# Tuning an antibody against an intracellular sulfur oxidation protein

The target was an intracellular sulfur oxidation protein. Its binding site spanned helices and neighboring strands and loops, mixing hydrophobic side chains with charged and polar ones.

Target sequence: MSTLLLITSAPTSIHAWHALGLAQALKSKNEDFRVFFYQDGVQVANDFQWVPDDQRNLTHEWQKLSIRLPVCVSAALARGITDAENASRHQLSHHNLANNFELVGLGELADAVQSASRLLQF

The binder was an antibody Fv, made of heavy-chain (HC) and light-chain (LC) variable domains.

Starting design: VH: QVQLVQSGAEVKKPGASVKVSCKASGYISKYDSMHWVRQAPGQGLEWMGRISIGDGGTKYAPRLQDRVTMTRDTSTSTVYMELSSLRSEDTAVYYCAREDDYDLLGLDVWGQGTTVTVSS VL: DVVMTQSPLSLPVTLGQPASISCKSSQSVLFLNIATLLNWFQQRPGQSPRRLIYKASNRSSGVPDRFSGSGSGTDFTLKISRVEAEDVGVYYCMQDLLFPFTFGQGTRLEIK

All structures and binding effects described here were predicted, not measured. Binder residues carry an HC or LC label, and numbering runs sequentially along each chain instead of following an antibody scheme.

## The heavy-chain loops

Step 1 made the replacement HC Tyr102Glu in CDR-H3, where the tyrosine had rested against target Val73, Ser74 and Leu77. The bottom line was improved predicted binding, and this variant became the best design so far. The glutamate still touched Val73, formed a salt bridge with target Arg89 and shared a backbone hydrogen bond with target Leu106. Pairing with a nearby positive charge probably offered more than the ring's broader packing had.

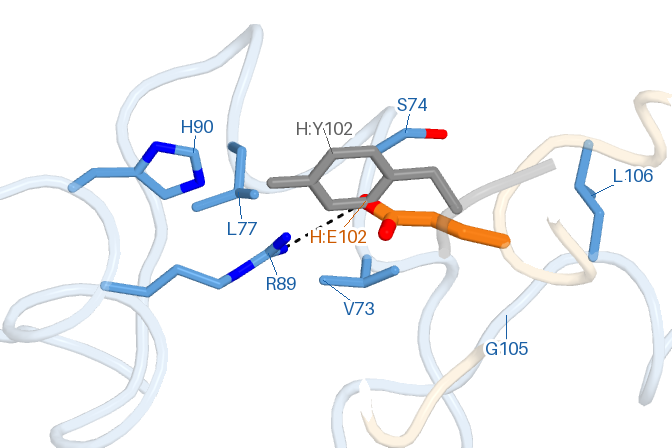
HC Tyr102Glu, with the old side chain in gray, the new one in orange and target residues, including Val73, Arg89 and Leu106, in blue. The close-ups each come from a single predicted structure, whose polar contacts are dashed; some don't hold up in repeat predictions, and the text doesn't count them.

Step 2 tried HC Tyr31Leu in CDR-H1. This tyrosine lay against target Val73, Leu103 and Val104, and hydrogen-bonded to Asn86 and the Leu103 backbone. As a variant of the best design so far, HC Tyr31Leu was predicted to be a far weaker binder, and it was dropped. Leucine kept only the Val104 contact, while HC Leu104 lost its contact with target Ala110. A shorter side chain with no hydroxyl apparently could neither cover this patch nor satisfy its polar groups.

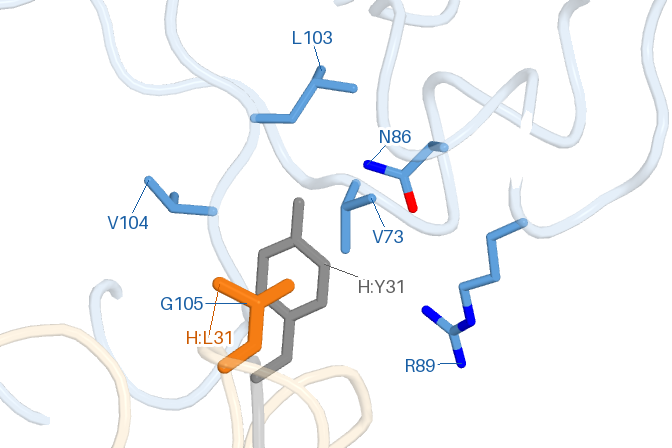
HC Tyr31Leu beside target Val73, Asn86, Leu103 and Val104.

Step 3 introduced HC Leu104Tyr at a CDR-H3 leucine that nestled against target Leu106 and Ala110. With this replacement, the binder's modeled hold on the target loosened sharply, so leucine stayed. The variant could not be placed reliably on the target, leaving its contacts unknown. One plausible reading is that this small hydrophobic surface could not accommodate a long ring with a polar tip.

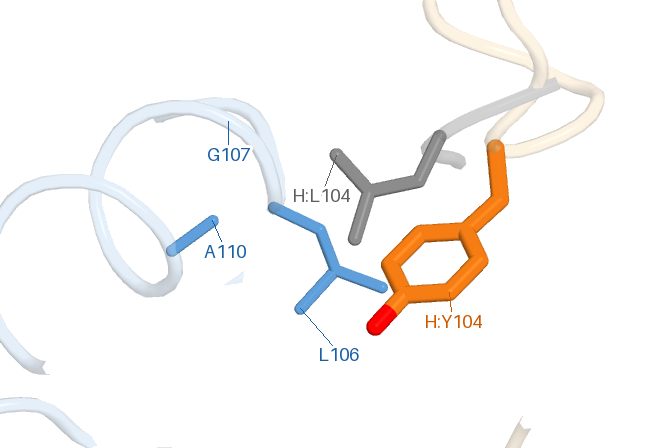
HC Leu104Tyr, overlaid on the earlier design's pose, with target Leu106, Gly107 and Ala110.

## The light-chain loops, CDR-H1 and CDR-H2

Step 4 made LC Phe99Thr in CDR-L3, where the phenylalanine only grazed target Asp111 and Gln114. This yielded a binder predicted to grip the target more firmly than the best design so far, and it was carried forward. Threonine made two hydrogen bonds with Gln114, one involving backbone, and LC Leu32 gained contact with target Leu6. A small hydroxyl-bearing residue likely suited these polar neighbors better than an underused hydrophobic ring.

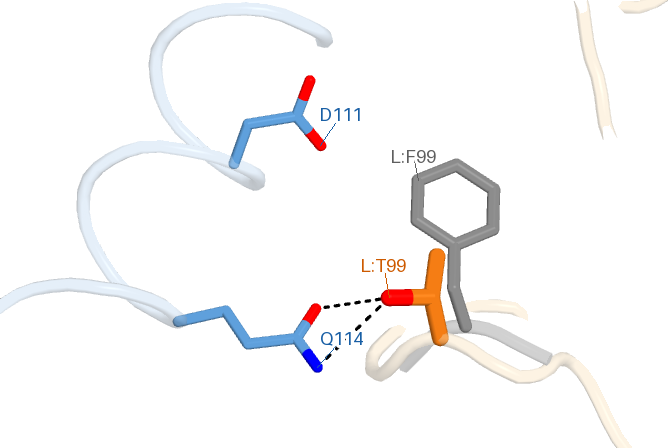
LC Phe99Thr beside target Asp111 and Gln114.

Step 5 tested HC Tyr31Asp. The tyrosine now leaned on target Val73, Arg89 and Val104, still hydrogen-bonding to Asn86 and the Leu103 backbone. The replacement was expected to lower affinity greatly and was set aside. Aspartate merely brushed the patch. HC Lys30 gained a hydrogen bond to the target Leu103 backbone but lost its salt bridge with Glu85, and HC Leu104 and LC Leu32 each lost a hydrophobic contact. Unlike the glutamate of step 1, this acid formed no bridge to Arg89, and it was probably too short and polar to stand in for the ring.

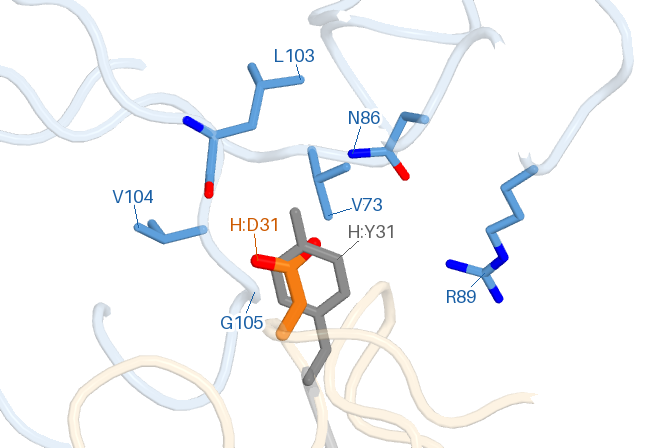
HC Tyr31Asp with target Val73, Asn86, Arg89 and Val104.

Step 6 placed HC Gly57Lys in CDR-H2, at a glycine with no lasting target contact. Modeling suggested that the binder retained about the same affinity, and glycine was kept. The lysine found no partner either, although HC Tyr31 picked up packing against target Leu103. The position seemed too remote for an added charge to matter.

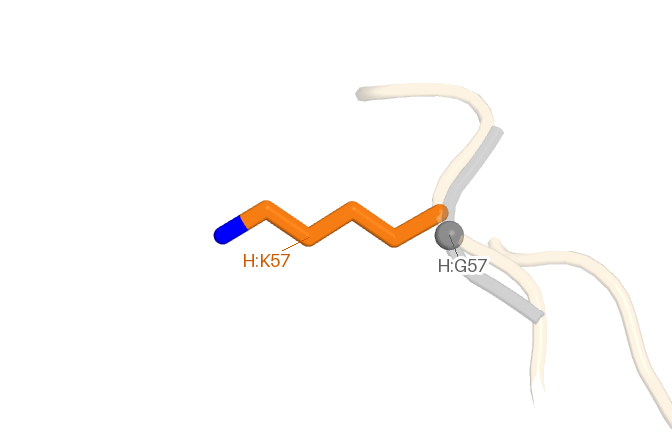
HC Gly57Lys, with no target residue near enough to be drawn.

Step 7 combined HC Ser29Phe/LC Phe31Met. The serine had lightly touched target Arg89, while the phenylalanine, in CDR-L1, sat against target Leu109 and Ala110. The net result was much poorer predicted binding, and neither replacement was kept. Methionine preserved both hydrophobic contacts, whereas HC Phe29 made no consistent contact. HC Lys30 and HC Tyr31 both engaged target Asp83, but the tyrosine lost its Arg89 contact and its bond to the Leu103 backbone. HC Asp101 also lost its backbone bond to target Leu106. The bulky new ring may have shifted the heavy-chain loops, though the two replacements were not tested separately.

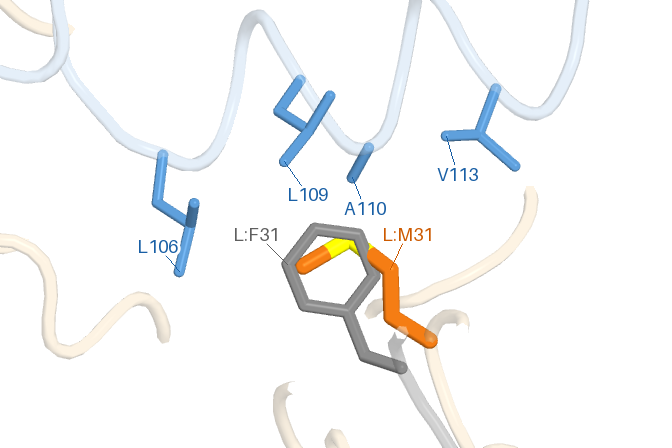
LC Phe31Met with target Leu106, Leu109, Ala110 and Val113.

Step 8 tried HC Lys30Arg, at a CDR-H1 lysine that lay along target Glu85 and formed a salt bridge with it. As a variant of the best design so far, it was computed to be about equally effective, so lysine remained. Arginine kept those interactions and added a bridge to target Asp83, while HC Tyr31 gained packing against Leu103. Either positive residue appeared sufficient, perhaps because an extra surface salt bridge barely repays the cost of displacing water.

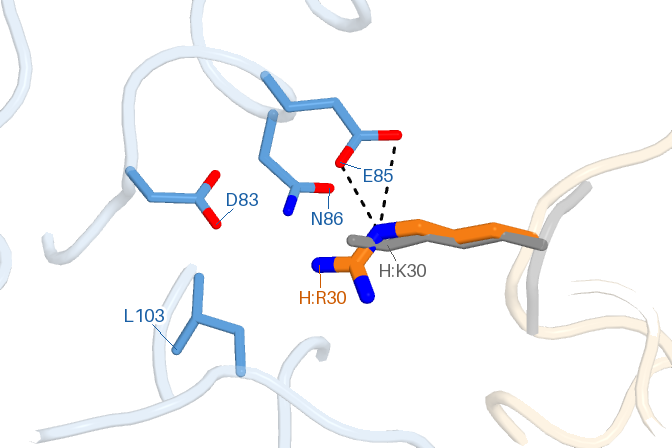
HC Lys30Arg near target Asp83, Glu85, Asn86 and Leu103.

## CDR-H3 and the surrounding loops

Step 9 paired HC Glu99Tyr/HC Asp101Ser. The glutamate had no stable target contact, while the aspartate touched target Gly107 and made backbone-to-backbone hydrogen bonds with Leu106 and Gly107. With this pair, the binder's predicted hold tightened, and both replacements entered the best design so far. HC Tyr99 did not engage the target either, and HC Ser101 kept both backbone bonds. HC Tyr27 gained a hydrogen bond to target Arg89, and HC Tyr31 traded its bond to the Leu103 backbone for packing against target Leu103 and Gly105. Removing two negative charges may have eased repulsion from target Asp111 or settled the loop, but neither replacement could be credited alone.

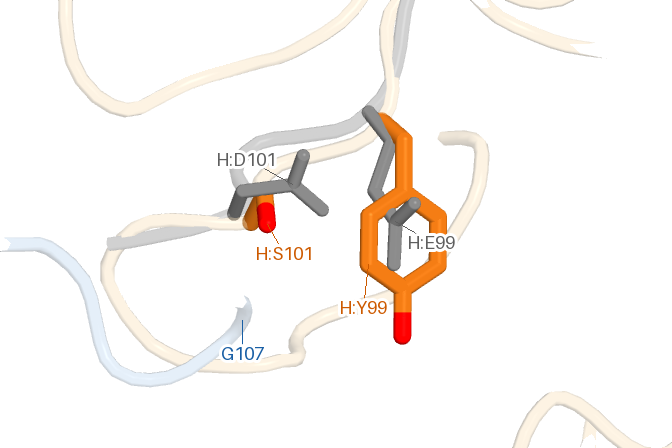
HC Glu99Tyr/HC Asp101Ser with target Gly107.

Step 10 made HC Ser101Ile/LC Leu97Gln. The serine's backbone bonded to target Leu106 and Gly107, and the CDR-L3 leucine just reached target Gln114. The pair yielded a binder modeled to grip far less firmly, and it was discarded. Isoleucine retained both backbone bonds, while glutamine made no persistent contact. Elsewhere, contacts with target Arg89, Gly105 and Leu6 were lost as others formed with Leu103 and Val113. These scattered shifts did not clearly explain so large a drop or show which replacement caused it.

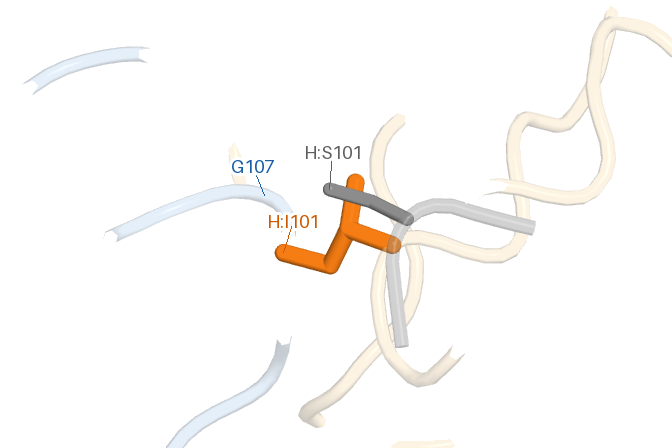
HC Ser101Ile beside target Gly107.

Step 11 combined HC Tyr31Asn/HC Leu104Tyr. The tyrosine had covered target Val73, Leu103, Val104 and Gly105 and hydrogen-bonded to Asn86, and the leucine had met target Leu106 and Ala110. Together the replacements were expected to lower affinity steeply, and they were not adopted. Asparagine bonded to Asn86 and the Leu103 backbone but supplied none of the ring's packing. HC Tyr104 found no steady partner, and HC Ser101 lost both backbone bonds, although HC Glu102 gained a hydrogen bond to target His90. Polar contacts apparently could not make up for the lost packing and backbone pairing, and either replacement may have contributed.

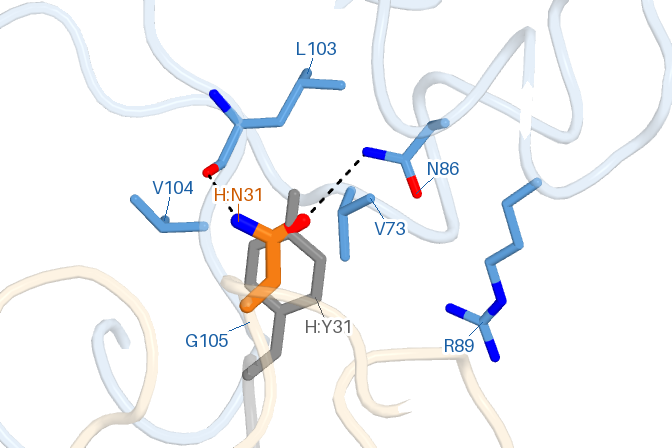
HC Tyr31Asn with target Val73, Asn86, Leu103, Val104 and Gly105.

## The aromatic residues of CDR-L1 and CDR-H1

Step 12 tested LC Phe31Leu, where the ring rested on target Leu109 and Ala110. Modeling suggested that the binder roughly retained its affinity, and phenylalanine stayed. Leucine touched target Ala110 and Val113, while neighboring LC Leu32 lost contact with Leu6 and Leu109. This face of the target helix seemed to accept a hydrophobic partner without requiring an aromatic one.

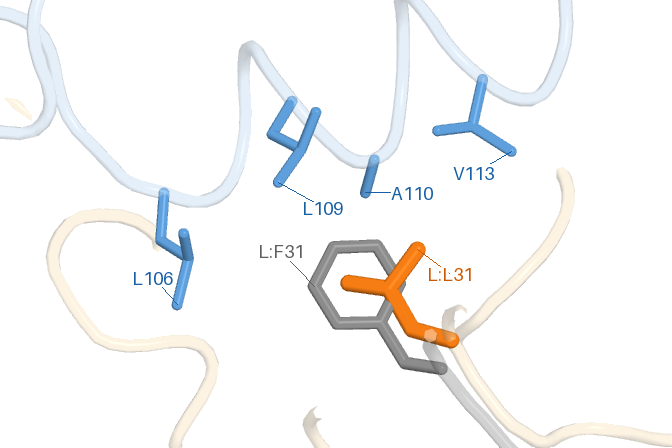
LC Phe31Leu with target Leu106, Leu109, Ala110 and Val113.

Step 13 introduced HC Tyr27Trp, at a tyrosine that hydrogen-bonded to target Arg89. The bottom line was essentially unaffected predicted binding, so the best design so far stood. Tryptophan lost the bond and only skimmed Arg89, suggesting that this particular hydrogen bond contributed little.

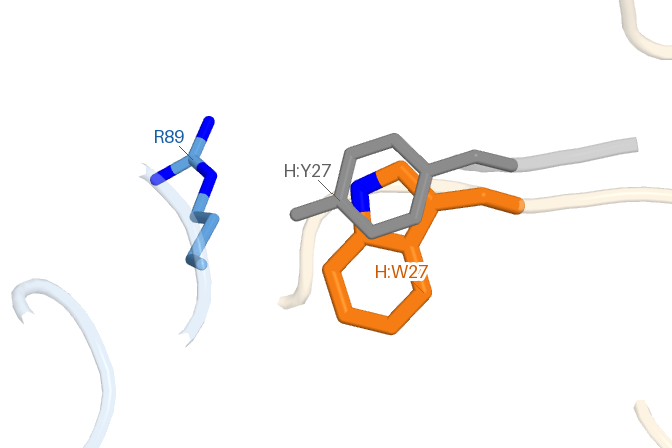
HC Tyr27Trp beside target Arg89.

Step 14 paired HC Tyr31Trp/HC Ser101Lys. The tyrosine spanned target Val73, Leu103, Val104 and Gly105 and bonded to Asn86, while the serine paired with the backbone of target Leu106 and Gly107. This variant of the best design so far was predicted to be a much weaker binder and was rejected. Lysine kept the backbone bonds, touched Gly107 and added a salt bridge with target Asp111. Tryptophan, however, held only Leu103 and Val104. Losing the tyrosine's fit was the likelier cause, given the other replacements at that position, although the lysine's effect was not isolated.

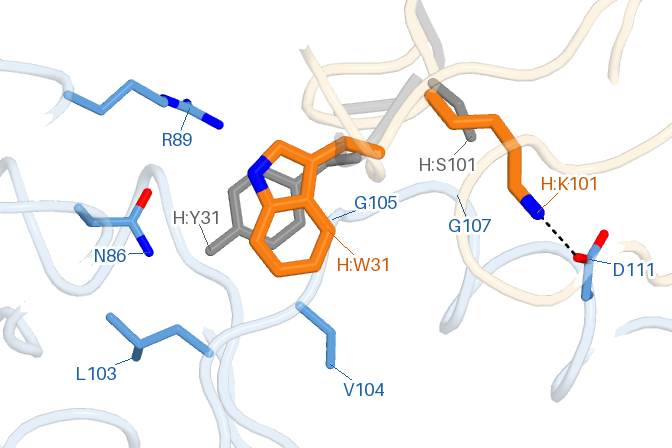
HC Tyr31Trp/HC Ser101Lys with target Asn86, Leu103, Val104, Gly107 and Asp111.

## The whole interface

The overall best design came from step 9 and carried HC Glu99Tyr/HC Asp101Ser/HC Tyr102Glu/LC Phe99Thr. It was predicted to bind far better than the starting design, with a confidently modeled interface.

Final design: VH: QVQLVQSGAEVKKPGASVKVSCKASGYISKYDSMHWVRQAPGQGLEWMGRISIGDGGTKYAPRLQDRVTMTRDTSTSTVYMELSSLRSEDTAVYYCARYDSEDLLGLDVWGQGTTVTVSS VL: DVVMTQSPLSLPVTLGQPASISCKSSQSVLFLNIATLLNWFQQRPGQSPRRLIYKASNRSSGVPDRFSGSGSGTDFTLKISRVEAEDVGVYYCMQDLLTPFTFGQGTRLEIK

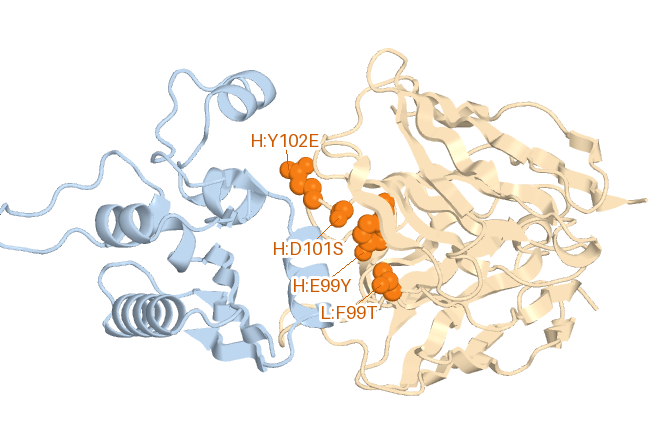
The final complex, with the target in pale blue, the binder in pale orange and side chains that differ from the start as orange spheres.

The predictions favored hydrophobic packing bordered by well-matched polar groups. Tyrosine at HC 31 both covered target Val73 and Leu103 to Gly105 and bonded to Asn86, and every variant lacking it fared far worse. Leucine at HC 104 suited target Leu106 and Ala110, while phenylalanine or leucine served at LC 31, beside the hydrophobic contacts of LC Leu32.

Among polar positions, the predictions favored glutamate at HC 102 for target Arg89, threonine at LC 99 for Gln114, and lysine or arginine at HC 30 for Glu85. Serine at HC 101, introduced together with HC Tyr99, maintained the backbone pairing with target Leu106 and Gly107. HC Arg50 and HC Asp103 engaged target Asp111 and Ser74, respectively, but were never varied.

The main things to avoid were replacing HC Tyr31 and putting a bulky tyrosine at HC 104. The pairs HC Ser29Phe/LC Phe31Met and HC Ser101Ile/LC Leu97Gln were also disfavored, and larger side chains at HC 27 or HC 57 brought no predicted gain.